Fitting an antibody to a heavy-metal-associated domain

The surface this antibody covered was built from two helices, the loops beside them and a little adjoining strand. It belonged to a heavy-metal-associated domain-containing protein from a Gemmatimonadaceae bacterium, and it mixed small, nonpolar residues with charged ones. Every structure and outcome here was computed, and none was checked by experiment.

The target sequence: MPRFVTVARIAGMRSVHCTRAVYTALASLEGVATVDVVIGQATIEHDGRATEPAIRGGVELAGYELLETSEERQRTLPLL

The starting antibody Fv: VH: EVQLQQSGTVLARPGTSVKMSCKASGYTFTRKALHWVKQRPGQGLEWIGSIFPGVGLTNYKQKFKGKAKLTAVTSASTAYMEVNSLTNEDSAVYYCTRRSFPTLFDYWGQGTLVTVSA VL: DIQMTQTTSSLSASLGDRVTIGCRASQDIDDDLNWYQQKPDGAVRLLIYYADKLQSGVPSRFSGSGSGTHFSLTISNLEQEDIGTYFCHQHLEFPWTFGSGTKLEIK

Numbering runs sequentially along each chain, without an antibody numbering scheme. Binder residues are labelled heavy-chain or light-chain.

In the starting model, heavy-chain F52, V55 and L57 of CDR-H2 covered the target helix running from P53 to A62. In CDR-H3, heavy-chain R99 paired with target E60, and heavy-chain F101 lay against target A11, G12 and E65. Light-chain D31, D32 and Y50 gathered around target R14, while light-chain F94 and W96 covered target L61 to G63. Each trial made substitutions in the best design so far, the incumbent, and was compared with it.

1. Heavy-chain A33I, L57N and F101W together were predicted to make a far poorer binder, and the starting design stayed. The variant had no reliable pose, so its contacts could not be read. A bulkier residue at position 33 may have crowded target L61, and asparagine would be a polar replacement for a leucine that covered target L29 and G57, but no single substitution could be blamed.

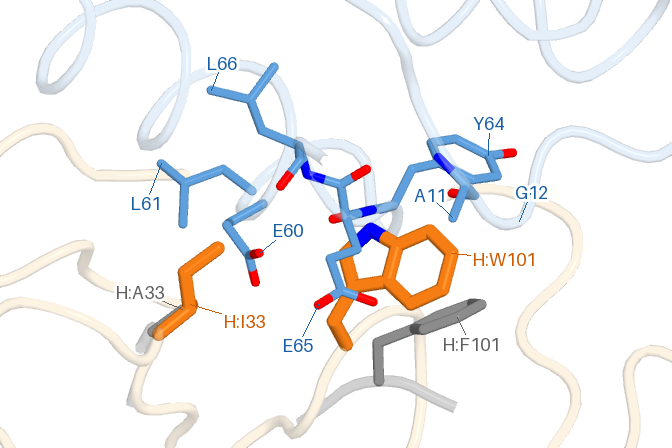
Heavy-chain F101W and A33I laid onto the earlier pose near target A11, G12, L61 and E65, with old side chains gray, new ones orange and target residues blue. Only one of the repeated predictions is pictured each time, with dashes for its possible hydrogen bonds; the text follows the consensus of the predictions, so the two can differ.

2. The variant with heavy-chain F101W and L104Q showed better predicted binding and became the incumbent. Tryptophan kept the phenylalanine's contacts with target A11 and E65, though not G12, while neither residue at position 104 touched the target consistently. Heavy-chain R99 also gained a salt bridge to target E65. The larger ring may have suited this patch, but the credit belonged to the pair.

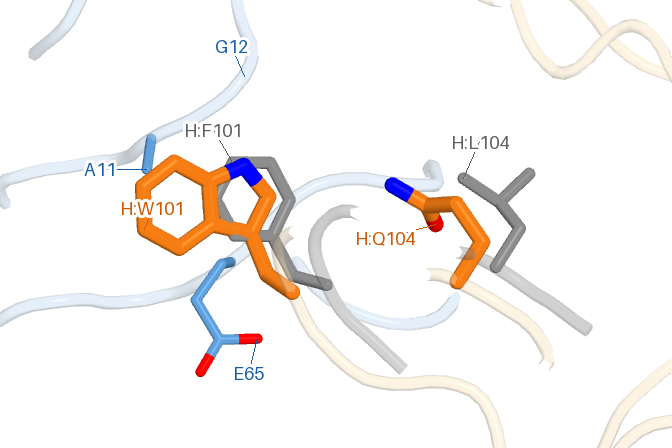
Heavy-chain F101W and L104Q, with target A11, G12 and E65.

3. After heavy-chain R99Q with light-chain D32E and K53E, predicted affinity was much lower, and the incumbent stood. No dependable pose emerged. The substitutions removed an arginine that bridged to target E60 and E65, lengthened an acid paired with target R14, and reversed a charge outside the contact area. All told, the binder became more negative, but the cause of the drop was unresolved.

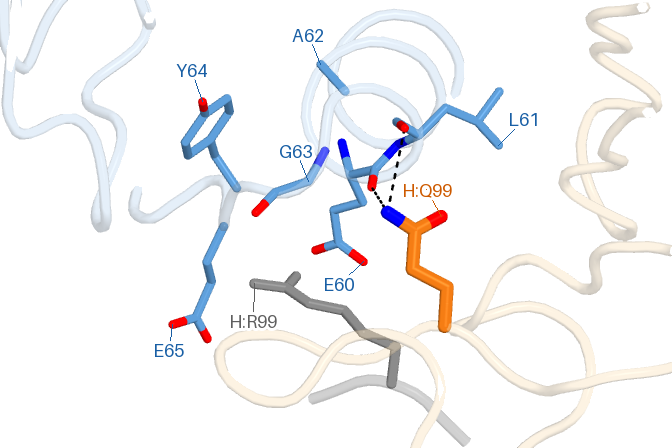
Heavy-chain R99Q beside the target stretch from E60 to E65.

4. With heavy-chain K32R in CDR-H1, the modelled interaction lost strength, so the lysine stayed. It had made no lasting contact with the target, whereas the arginine formed a salt bridge to target E60. The contacts did not explain the loss, and an extra charge pair was evidently no guarantee of improvement.

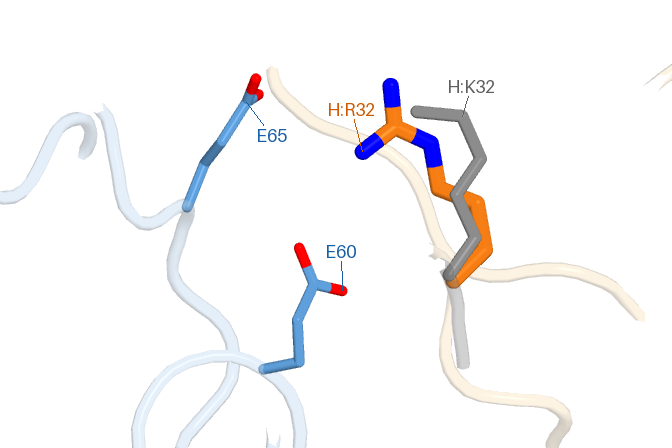
Heavy-chain K32R, with target E60 and E65.

5. The predicted effect of heavy-chain R99S was favorable, and it was carried forward. Arginine had made salt bridges to target E60 and E65 and hydrogen bonds to the backbone of G63 and Y64, while serine only grazed E60. Its neighbours gained, however: heavy-chain A33 met target L61, heavy-chain W101 reached target Y64, and heavy-chain Q104 hydrogen-bonded to the target G63 backbone. Removing a long, charged side chain plausibly let the surrounding residues settle closer.

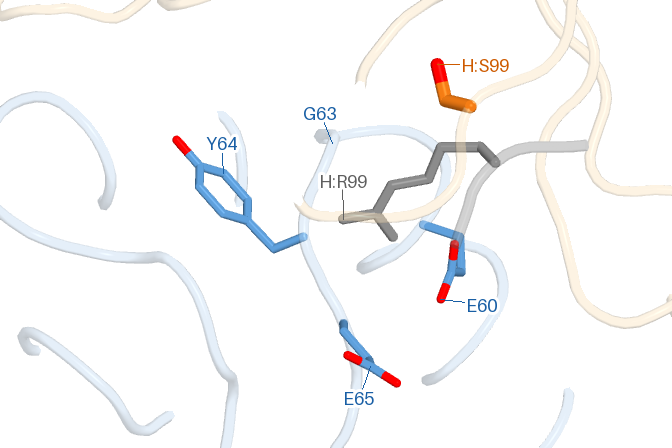
Heavy-chain R99S, with target E60, G63, Y64 and E65.

6. Swapped into the incumbent, heavy-chain R31T, S50A and S99K severely impaired predicted binding and were dropped. Lysine restored the salt bridges to target E60 and E65, threonine largely gave up contact with target R56, and position 50 still only brushed target L61. Heavy-chain A33, L57 and W101 lost their contacts with target L61, L29 and G12, respectively. This fitted the idea that a long side chain at position 99 interfered with close packing, although the other substitutions may have contributed.

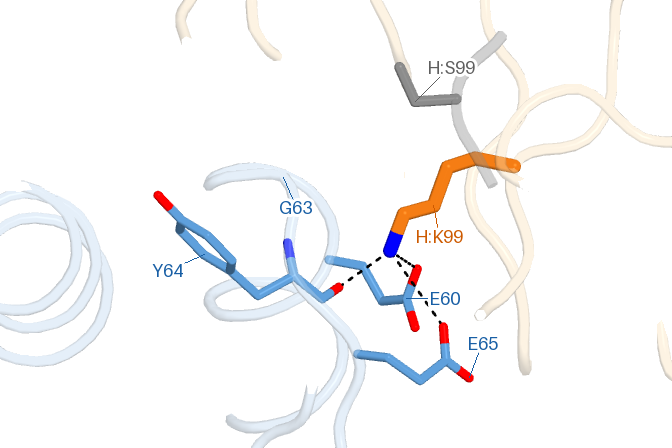
Heavy-chain S99K, with target E60, G63, Y64 and E65.

7. Heavy-chain F105L was predicted to leave a far poorer binder, and the incumbent was kept. Neither side chain made regular contact with the target, yet light-chain D30 lost its packing against target H17. Phenylalanine at this end of CDR-H3 often supports the loop and the junction between the chains, so an indirect structural effect was a reasonable guess.

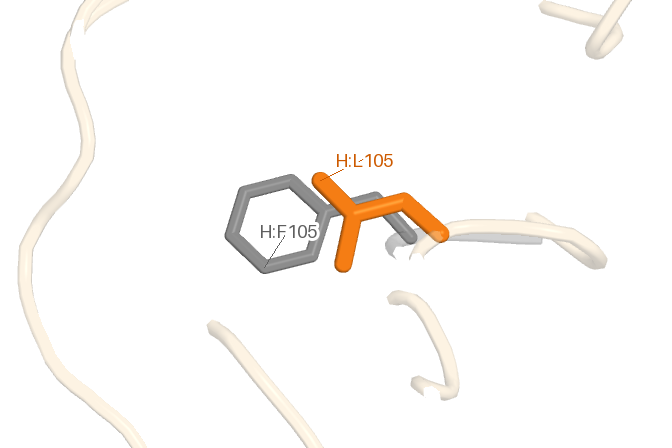
Heavy-chain F105L, with no target residue close enough to be drawn.

8. The variant with light-chain D30G, E93F and F94N showed about the same predicted binding and did not replace the incumbent. Glycine gave up a hydrogen bond to target S15 and contact with H17, and asparagine lost the old ring's contacts with target A21 and A62. Position 93 traded a salt bridge to target R20 for aromatic packing against H17, which may have offset those losses.

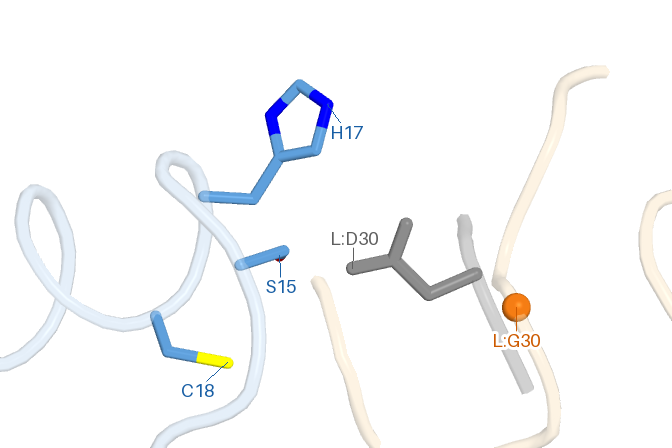
Light-chain D30G, with target S15, H17 and C18.

9. After light-chain Y50Q in CDR-L2, predicted affinity was lower, so tyrosine was retained. Its ring had rested against target R14, which glutamine scarcely reached, and light-chain D30 also lost contact with target H17. An aromatic face can support an arginine's flat, charged end, and a flexible amide was probably a poor substitute.

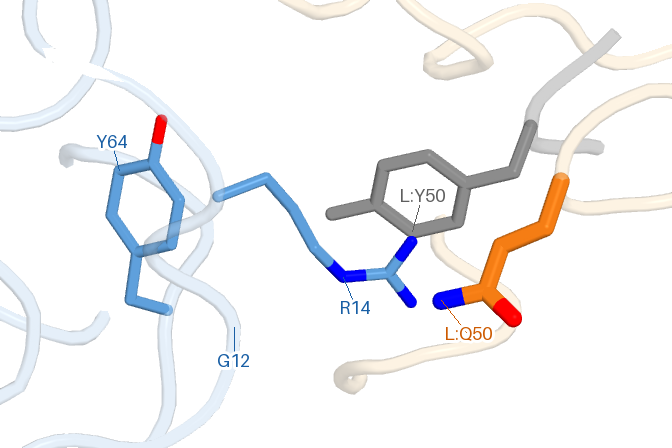
Light-chain Y50Q, with target G12, R14 and Y64.

10. With heavy-chain V55L and light-chain W96V, the modelled interaction weakened greatly, and both were discarded. Leucine kept contact with target A54 but lost P53, while valine could not replace the tryptophan against target A62. Heavy-chain A33 and Q104 and light-chain D30 lost contacts too. Removing a large CDR-L3 ring may have hollowed out the interface, though this was not tested alone.

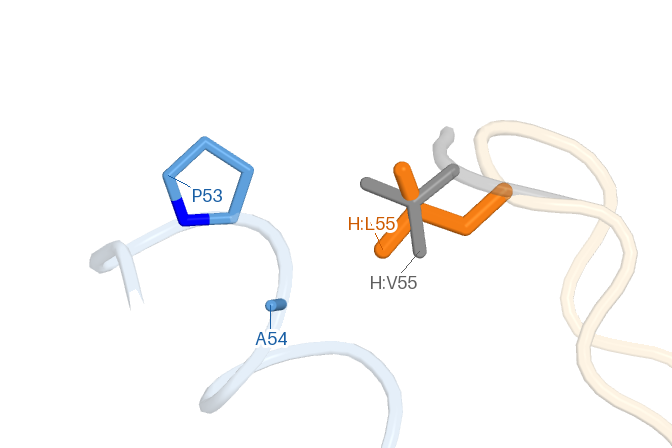
Heavy-chain V55L, with target P53 and A54.

11. The predicted effect of heavy-chain R31G with light-chain D30G was unfavorable, leaving the incumbent in place. The first removed a positive charge close to target R56, but also the packing against that residue. The second again gave up target S15 and H17. Any relief from repulsion, along with new light-chain contacts to target R20 and T24, was apparently too little to compensate.

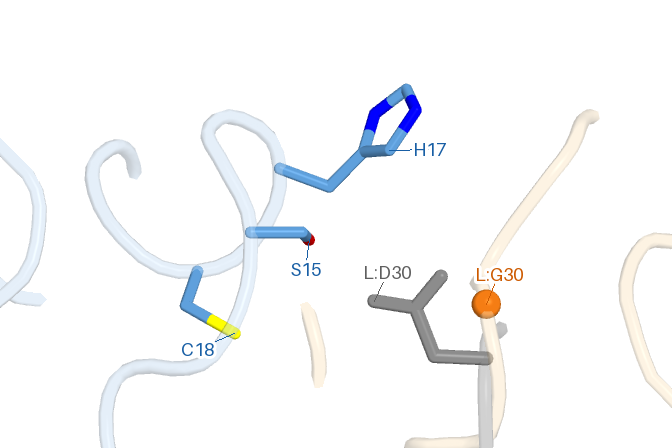
Light-chain D30G beside target S15, H17 and C18.

12. Swapped in together, heavy-chain S50G and V55A and light-chain D32E boosted predicted binding and gave a new incumbent. Position 50 remained at the fringe of target L61, and alanine kept target P53 while releasing A54. Light-chain D32, which by now only skimmed target C18 and Y64, became a glutamate that hydrogen-bonded to Y64. The extra reach may have helped, as may the smaller CDR-H2 side chains, but their contributions were not separated.

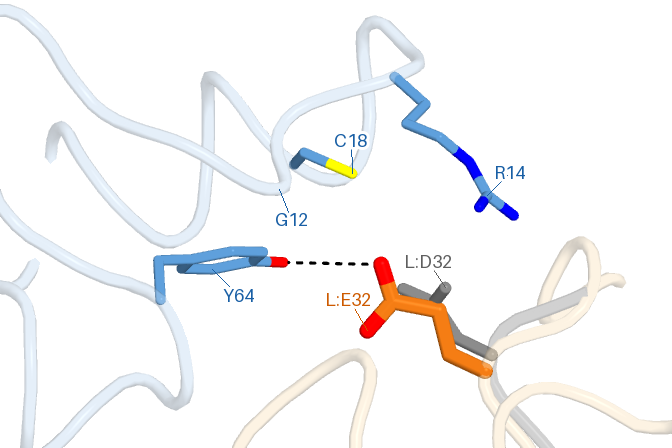
Light-chain D32E, with target G12, R14, C18 and Y64.

13. Heavy-chain R31F and G50Q with light-chain D30Y were predicted to make a much poorer binder, and none was kept. The variant could not be placed on the target with confidence. It put rings where charged residues had sat near target R56 and S15, and a glutamine where glycine had been close to target L61. Crowding was possible, but there were no contacts to confirm it.

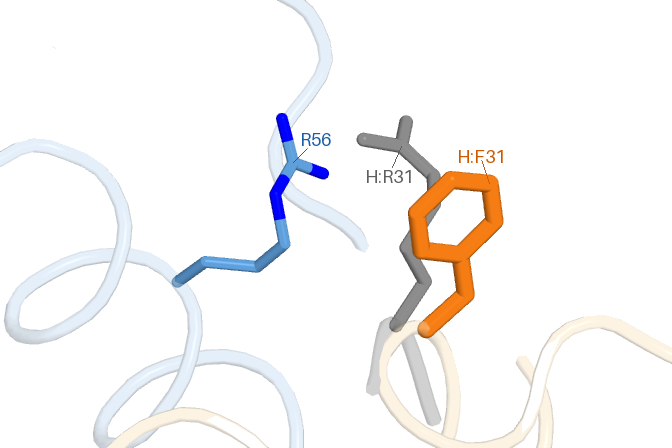
Heavy-chain R31F laid onto the earlier design's pose, with target R56.

14. The variant with heavy-chain L57F and light-chain D28F and L92G showed far poorer predicted binding and was set aside. The ring at position 57 kept target L29 and G57 but exchanged L61 for A54. At target H17, light-chain F28 added packing and a backbone hydrogen bond, while light-chain G92 lost the leucine's close contact. The new rings seemingly could not make up for what the leucines had provided.

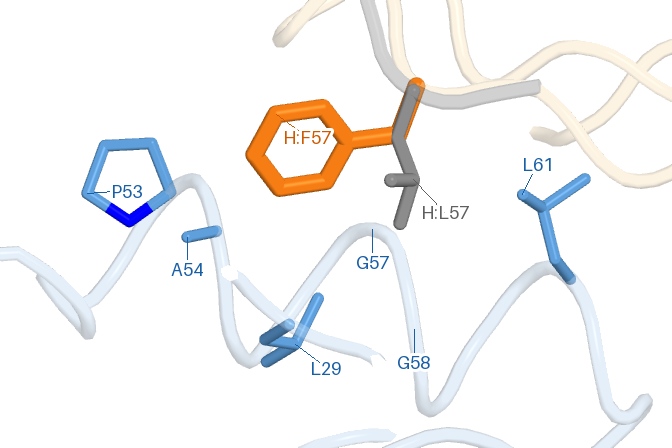
Heavy-chain L57F, with target L29, P53, A54, G57, G58 and L61.

15. After heavy-chain G54T, predicted affinity was lower, and glycine stayed. Both residues made only glancing contact with target P53, but nearby heavy-chain L57 lost its hold on target L61. Glycine allows backbone shapes that a branched threonine resists, so the substitution may have distorted the CDR-H2 turn.

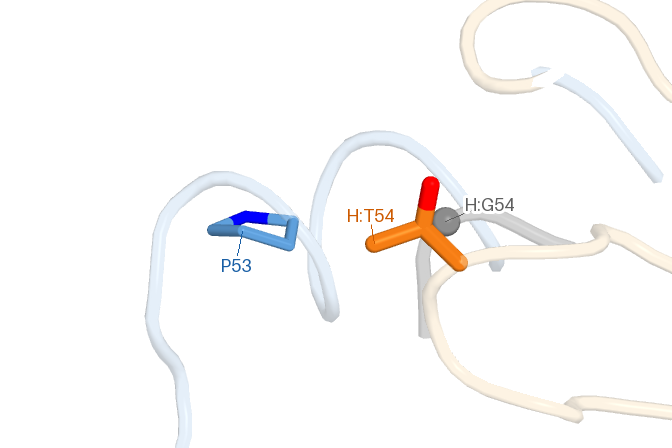
Heavy-chain G54T, with target P53.

16. With heavy-chain W101V and light-chain D30G, the modelled interaction lost strength, and the incumbent held. Tryptophan had by now spread across target A11, G12, G63, Y64 and E65, whereas valine reached only Y64 and E65. Glycine removed the hydrogen bond to target S15, and light-chain E32 lost its bond to target Y64. Either substitution could have contributed.

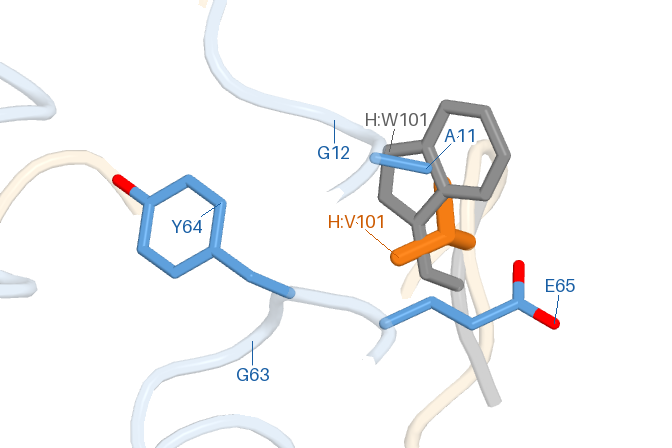
Heavy-chain W101V, with target A11, G12, G63, Y64 and E65.

17. The predicted effect of heavy-chain W101P was unfavorable, so it was not adopted. Proline left the tryptophan's patch almost uncovered, just grazing target E65, and heavy-chain A33 lost contact with target E60. The missing surface was a likely cause, perhaps compounded by proline's constraint on the loop.

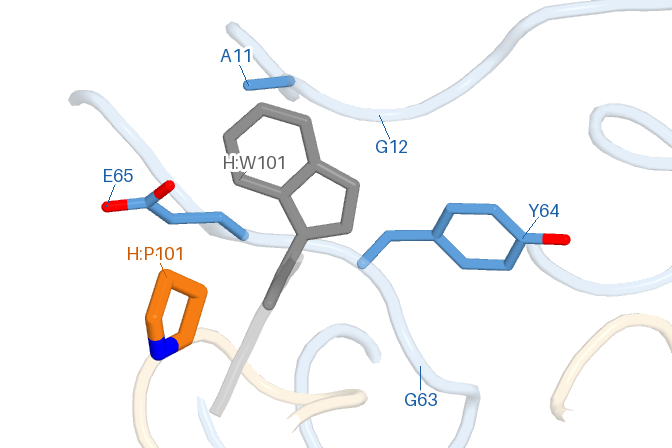
Heavy-chain W101P, with target A11, G12, G63, Y64 and E65.

18. Swapped in alone, heavy-chain W101V impaired predicted binding, and tryptophan remained. Valine again lost target A11, G12 and G63, and the hydrogen bond from light-chain E32 to target Y64 disappeared. Light-chain D30 gained contacts with target H17 without rescuing the variant. Valine was therefore enough to cause a loss, which suggested that this site needed breadth as well as a nonpolar side chain.

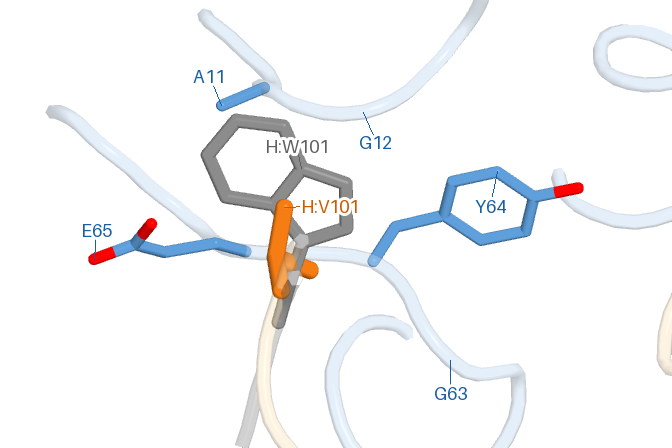
Heavy-chain W101V beside target A11, G12, G63, Y64 and E65.

The best design overall came from trial 12. It carried heavy-chain S50G, V55A, R99S, F101W and L104Q with light-chain D32E. Its modelled interface was confident, and it was predicted to bind far better than the starting design.

The final sequence: VH: EVQLQQSGTVLARPGTSVKMSCKASGYTFTRKALHWVKQRPGQGLEWIGGIFPGAGLTNYKQKFKGKAKLTAVTSASTAYMEVNSLTNEDSAVYYCTRSSWPTQFDYWGQGTLVTVSA VL: DIQMTQTTSSLSASLGDRVTIGCRASQDIDDELNWYQQKPDGAVRLLIYYADKLQSGVPSRFSGSGSGTHFSLTISNLEQEDIGTYFCHQHLEFPWTFGSGTKLEIK

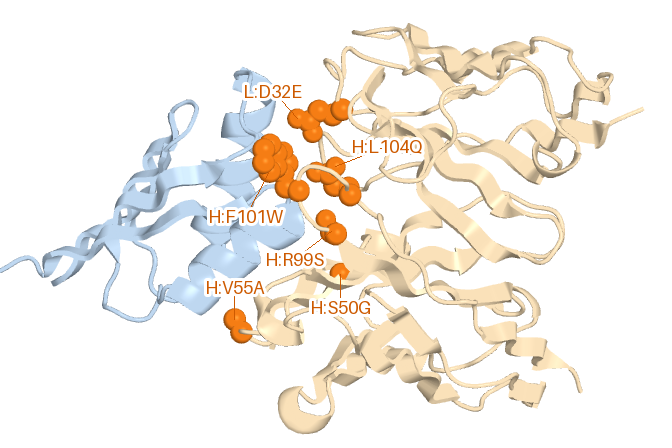
The whole final complex, with the target pale blue, the binder pale orange and the side chains that differ from the start as orange spheres.

For this target, the predictions favored broad rings over the small residues and backbone of its loops. Heavy-chain position 101 needed a large aromatic across target A11, G12 and G63 to E65, and light-chain Y50 suited target R14, with light-chain D31 supplying the opposite charge. Along the helix from target P53 to A62 and the adjoining G63, the best model used nonpolar cover from heavy-chain A33, F52, A55 and L57 and light-chain F94 and W96. Light-chain L92 covered target H17. Hydrogen bonds ran from heavy-chain Q104 to the target G63 backbone and from light-chain D30 and E32 to target S15 and Y64, although most of these positions were never tested singly.

The predictions also favored a small serine at heavy-chain position 99, glycine at 54 and phenylalanine at 105, despite how little they touched the target. They argued against shrinking heavy-chain W101, removing the ring of light-chain Y50, and chasing target E60 and E65 with long, positive side chains, whose salt bridges appeared to be worth less than a close fit.